# A helical minibinder against Translin

The target was Translin from a Parcubacteria group bacterium, possibly a single domain of the protein. The site combined a hydrophobic helical surface, edged with glutamates, and neighboring loops. All structures and outcomes described here were computed, and none was measured.

Target sequence: MIGKSNEALHHAKRVIFALHRDNAAEAKEKLNFAESLLSDLRKTHQKDSKMMHEGAFLAALEEYVEAKLFFDFVTVGKIGEVKNLTVDGEVYLAGLCDVPGELYRFAIKAATNRDIKTVKKCADMAQEIIGELIEFNLTSYLRTKLDQAKQAVHKLEQVVYEVSLRA

Starting binder, 88 residues: MIEEFKRRAREMEEKLKDDSILSIVLRQELSSVKNVLREAEEAIEEGDEEAEELVRYAARKLDRIYKAFKKLYPVILRRKEREEAASN

The binder met the target mainly through its helices 2 and 3. In each round, a script made several substitutions in the template, meaning the best design up to that point.

## The Phe136 surface and the surrounding loops

Round 1 combined E29L in helix 2 with K71N and L72W in helix 3, and the variant was predicted to lose affinity. Leu29 removed a like-charge encounter with target Asp88 but gave up a hydrogen bond to the Gly89 backbone. Asn71 lost a faint contact with target Asn137, while Trp72 covered Glu135 and Phe136 as leucine had. Binder Leu22 and Gln28 also lost hydrogen bonds, so the cost may have been spread across the interface.

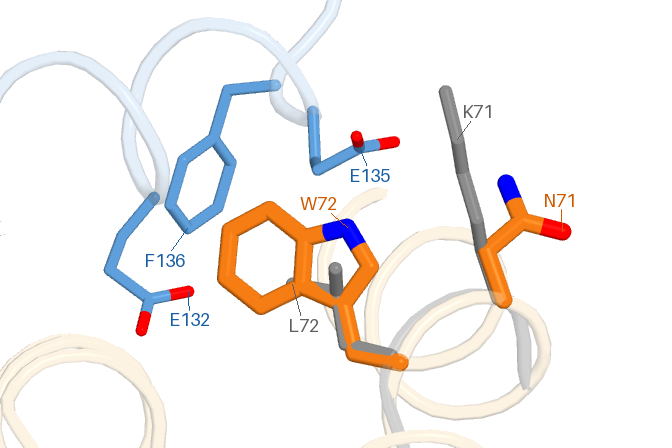
L72W and K71N near target Glu135 and Phe136, with the old binder laid onto the new pose, old side chains in gray, new ones in orange and target residues in blue. Only one of the repeated predictions is pictured each time, with dashes for its possible hydrogen bonds; some don't hold up in repeat predictions, and the text doesn't count them.

Round 2 introduced N35D and E39G in helix 2 and E50G in helix 3, and the variant probably bound about equally well. Asp35 kept asparagine's hydrogen bond to target Thr86. The glycines gave up contacts with target Gln46 and Lys47, which were apparently dispensable or offset by a new salt bridge from binder Glu46 to Lys47. The template stayed.

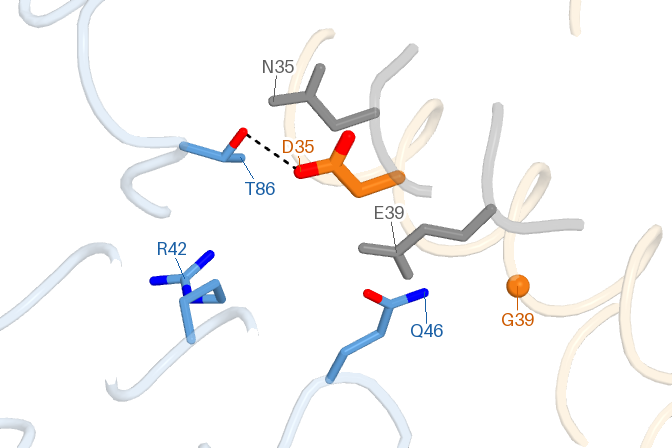
N35D and E39G with target Arg42, Gln46 and Thr86.

Round 3 tried I21F and R27E in helix 2 with K61A in helix 3, a combination predicted to be unfavorable. Phe21 reached beyond isoleucine's contacts to target Ile79, Leu96, Met125 and Ile129. However, Glu27 turned a salt bridge with target Glu81 into a like-charge pairing, and Ala61 abandoned the bridge to Asp88. The electrostatic losses plausibly outweighed any benefit from the ring.

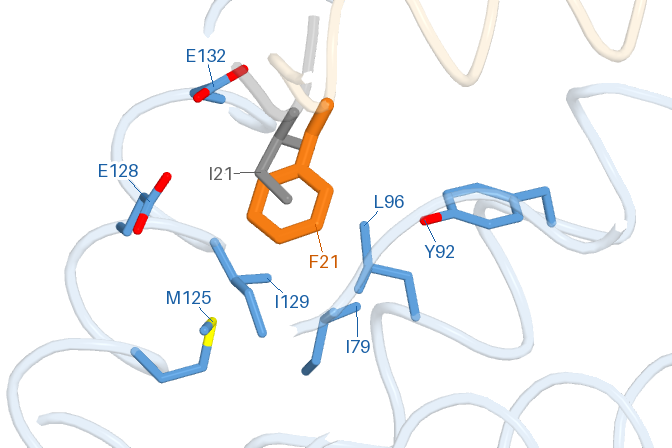
I21F among target Ile79, Leu96, Met125, Ile129 and Glu132.

Round 4 made A43L in helix 2 with E53R and V75I in helix 3, and affinity probably rose above the template's. Leu43 rested against target Lys47 and Arg53 hydrogen-bonded to Ser49, both from previously unengaged positions. Ile75 kept valine's contact with target Glu135. The wider footprint may explain the gain, despite a lost hydrogen bond from binder Ser32 to Asp88. This variant became the template.

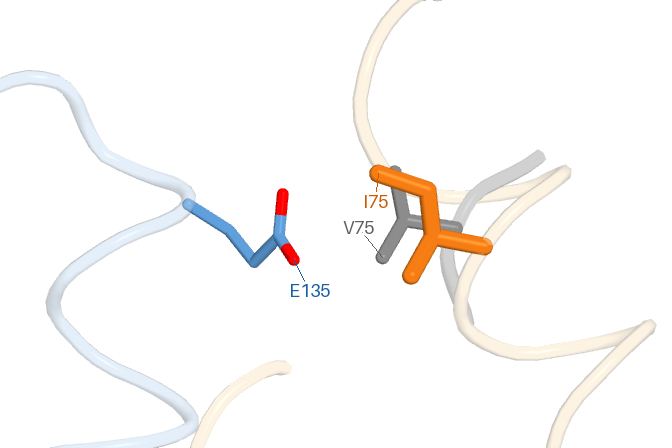
V75I beside target Glu135.

## Helix 2 across Glu81, Tyr92 and Glu132

Round 5 brought together R27Y, S32K and K61R, and was likely a large setback. The variant could not be placed reliably on the target, so its contacts could not be read. Tyrosine lacked the charge that binder Arg27 had offered Glu81, and lysine put a long chain where Ser32 had skimmed the target's Thr86–Asp88 loop. Either might have mattered, although the conservative K61R could not be cleared.

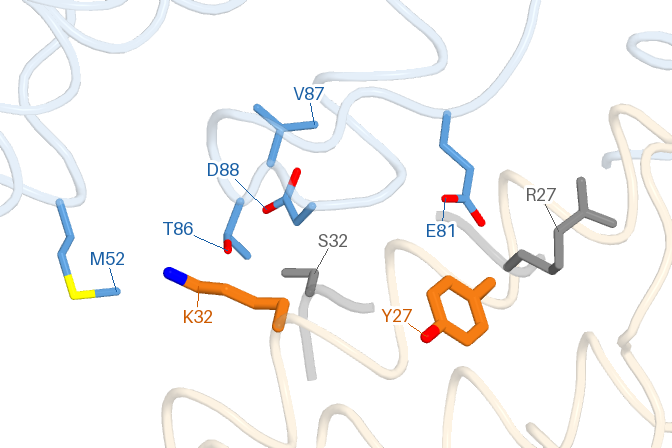
S32K and R27Y with target Glu81, Thr86, Val87 and Asp88.

In round 6, the predicted consequence of I21G, V25A and E42V, all in helix 2, was greatly weakened binding. Again the binding geometry was uncertain. Binder Ile21 had lain against Glu128, Ile129 and Glu132, and Val25 against Tyr92, Leu93 and Phe136, whereas Glu42 had only grazed Gln46. Stripping nonpolar bulk from the center seemed the likeliest cause, and glycine may also have loosened the helix.

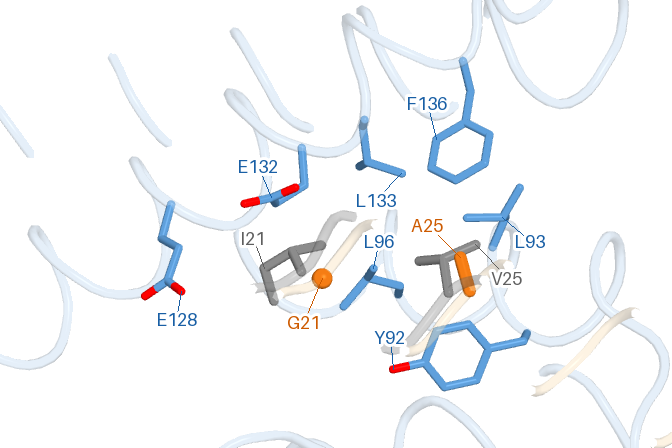
V25A and I21G facing target Tyr92, Leu93, Glu132 and Phe136.

Round 7's V25F, R27N and E29K variant was predicted to lose much of its affinity. Phe25 still touched target Leu93 and Phe136 but traded Tyr92 for Gly89. Asn27 stayed beside target Glu81 without a salt bridge, and Lys29 only brushed Gly89 and Glu90. Together with round 6, this suggested a space sized for valine, though neither round isolated position 25.

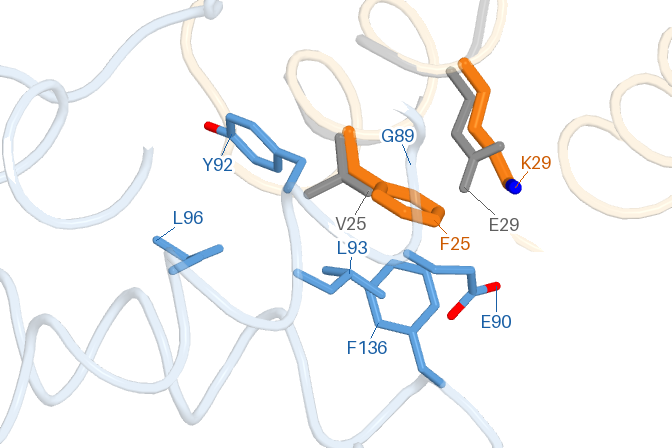
V25F and E29K near target Gly89, Tyr92, Leu93 and Phe136.

Round 8 combined D19A, in the loop before helix 2, with I24L and R27V, and the variant probably bound far worse. Ala19 lost faint contacts with target Lys78 and Glu128. Leu24, branched differently from isoleucine, kept target Gly80 but lost Glu81 and Tyr92. Val27 touched Glu81 but could not pair with its charge. Every replacement of binder Arg27 had now accompanied a predicted decline, which pointed to that salt bridge without proving its role.

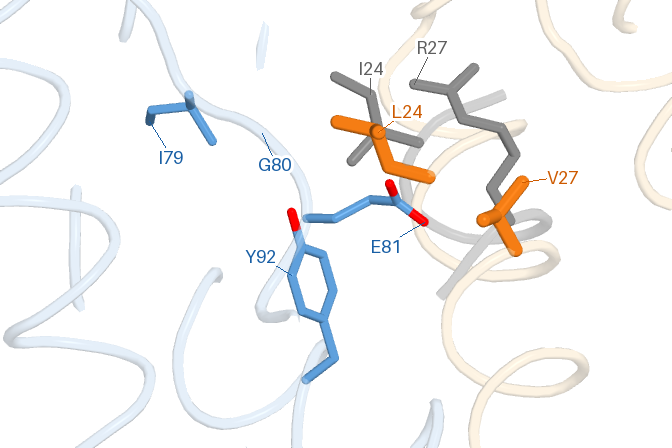
I24L and R27V along target Gly80, Glu81 and Tyr92.

Round 9 tested D19P, L22R and E39V, which were predicted to be unfavorable. Binder Leu22 had covered Glu132, Glu135 and Phe136 and made a backbone hydrogen bond to Glu132. Arg22 hardly reached the target despite the nearby acids, and the binder shifted position. Pro19 made no lasting contact, and Val39 lost the template's salt bridge to target Arg42. Leucine's nonpolar fit apparently mattered more than a complementary charge.

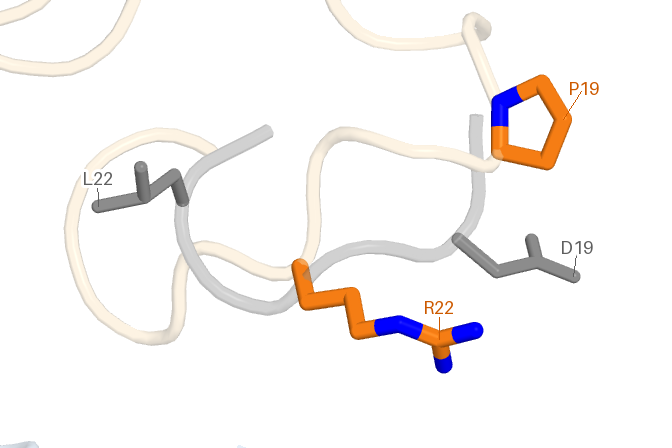
L22R and D19P, with the old binder laid onto the new pose and no target residue near enough to be drawn.

## The Lys47 loop and the Glu135 flank

Round 10 placed E46D, D48A and E50L around the binder's turn between helices 2 and 3, and affinity probably stayed level. Ala48 lost its salt bridge to target Lys47, but Asp46 formed one, and Leu50 settled against the same lysine. The acidic partner thus seemed able to come from either position. The template was retained.

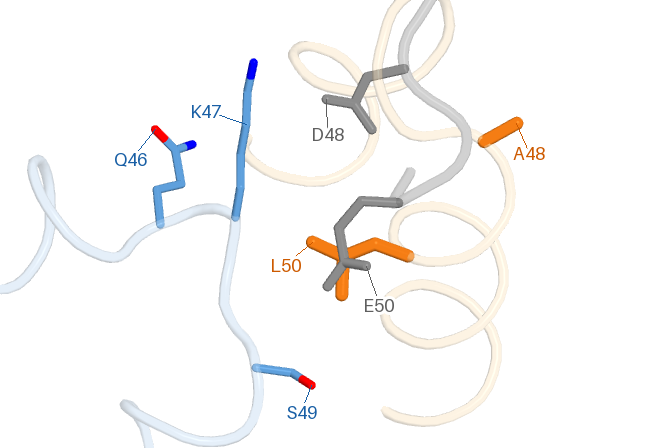
E50L and D48A beside target Gln46, Lys47 and Ser49.

Round 11 introduced L22F in helix 2 with R53W and Y57F in helix 3, likely a setback. Phe22 kept only target Phe136, losing Glu132 and Glu135. Trp53 dropped the hydrogen bond to target Ser49, and Phe57 lacked the hydroxyl that had bonded to Asp88. Any of these could have contributed, but neither replacement for Leu22 had reproduced its contacts.

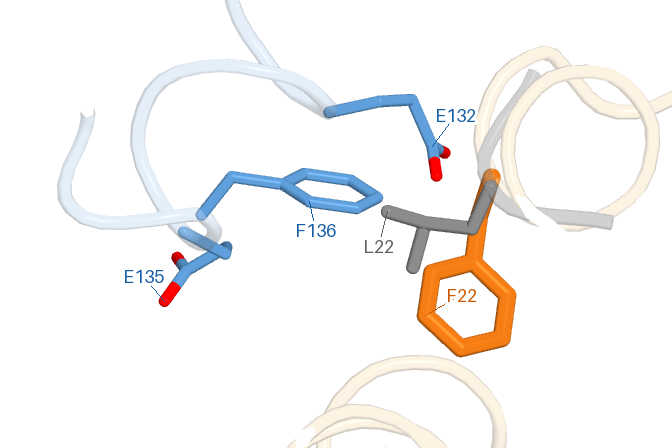
L22F near target Glu132, Glu135 and Phe136.

In round 12, the predicted consequence of S20G, in the loop before helix 2, with A68E and K71R in helix 3 was strengthened binding. Gly20, like serine, only skimmed target Glu128 and Glu132. Glu68 reached target Phe136, which alanine had not, and Arg71 turned a glancing contact into a hydrogen bond to the Glu135 backbone. The longer side chains plausibly secured this flank, though the credit could not be divided. All three substitutions entered the template.

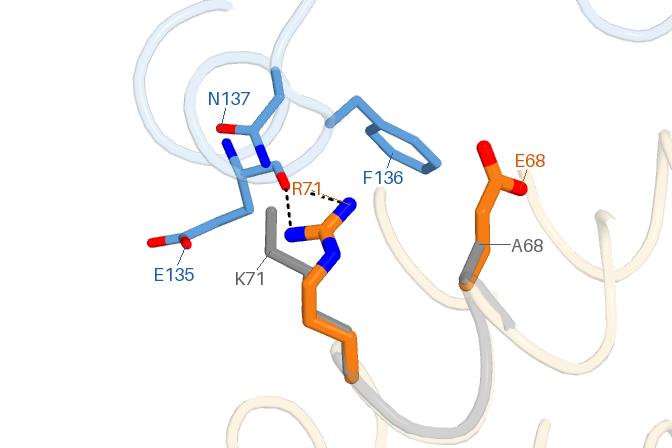
K71R and A68E alongside target Glu135, Phe136 and Asn137.

## The margins of helices 2 and 3

Round 13 made V33I in helix 2 with K67E and E83A in helix 3, and the variant was predicted to keep its affinity. None of these positions engaged the target before or after, which probably explained why even a charge reversal was tolerated. The template was unchanged.

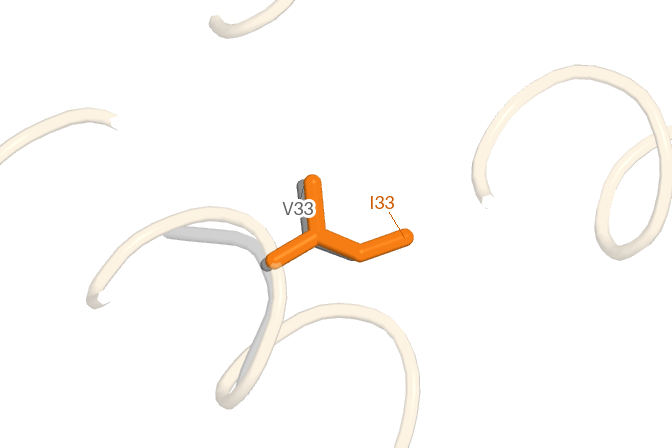
V33I, with no target residue close enough to appear.

Round 14's I24V, E46I and E50Q variant probably bound about as well as the template. Val24 retained isoleucine's contacts with target Gly80 and Glu81, hinting that a beta-branched side chain suited this spot. Ile46 lost a salt bridge to target Lys47 and Gln50 a faint contact with it, but binder Asp48 remained to pair with the lysine. Nothing was carried forward.

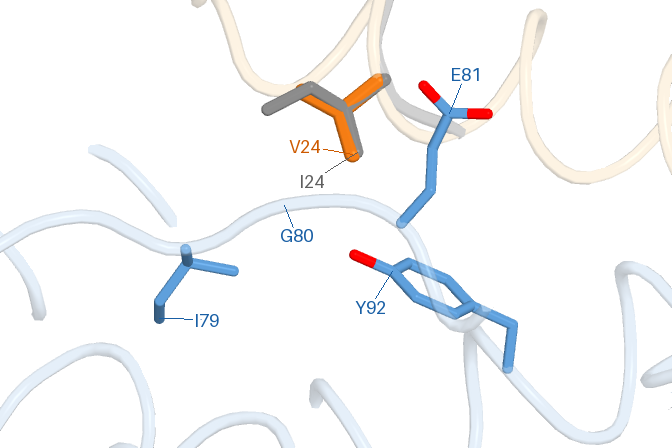
I24V against target Gly80 and Glu81.

Round 15 combined V36Q in helix 2 with R53M and E68L in helix 3, and the result was predicted to be unfavorable. Gln36 grazed target Asp88 instead of Arg42, and Leu68 touched Phe136 as glutamate had. Met53 lost target Ser49, and binder Asp48 lost its bridge to Lys47. As in round 11, removing Arg53 may have loosened this edge.

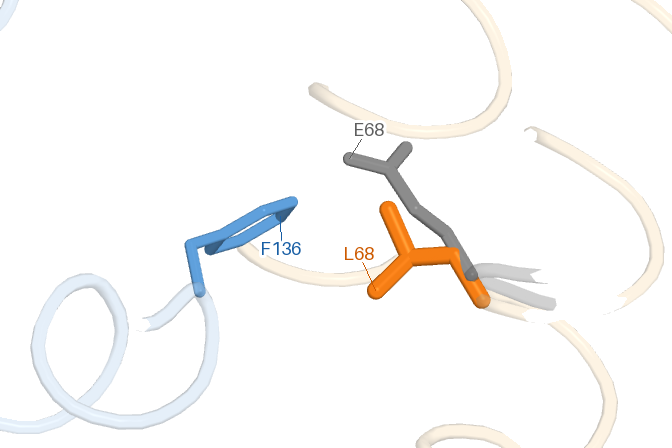
E68L next to target Phe136.

## The interface as a whole

The best design came from round 12 and carried S20G, A43L, E53R, A68E, K71R and V75I. It was predicted to bind far better than the starting binder, with a confidently modelled interface.

Final binder: MIEEFKRRAREMEEKLKDDGILSIVLRQELSSVKNVLREAEELIEEGDEEAERLVRYAARKLDRIYKEFKRLYPIILRRKEREEAASN

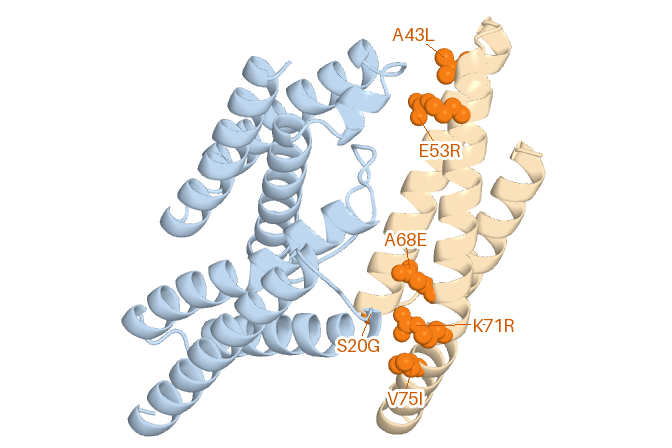
The final complex, with the target in pale blue, the binder in pale orange and side chains that differ from the start as orange spheres.

The predictions favored an aliphatic center on binder helix 2: Ile21 and Leu22 beside target Glu132, isoleucine or valine at 24 against Gly80 and Glu81, and Val25 on Tyr92, Leu93 and Phe136. Around it, the best design paired binder Arg27 with Glu81, Lys61 with Asp88 and Arg79 with Glu132, while Gln28 bonded to the target's loop backbone. Asparagine or aspartate at 35 served target Thr86.

At the edges, the predictions favored binder Leu43 and a nearby acid for Lys47, Arg53 for Ser49, and Glu68, Arg71, Leu72 and Ile75 along Glu135 and Phe136. Binder positions 33, 50, 67 and 83 appeared tolerant. Since substitutions always came in groups, these preferences remained inferences. On that evidence, the changes to avoid were removing Arg27 or Arg53, stripping the side chain at 21, resizing Val25, and putting a charged or aromatic residue in place of Leu22.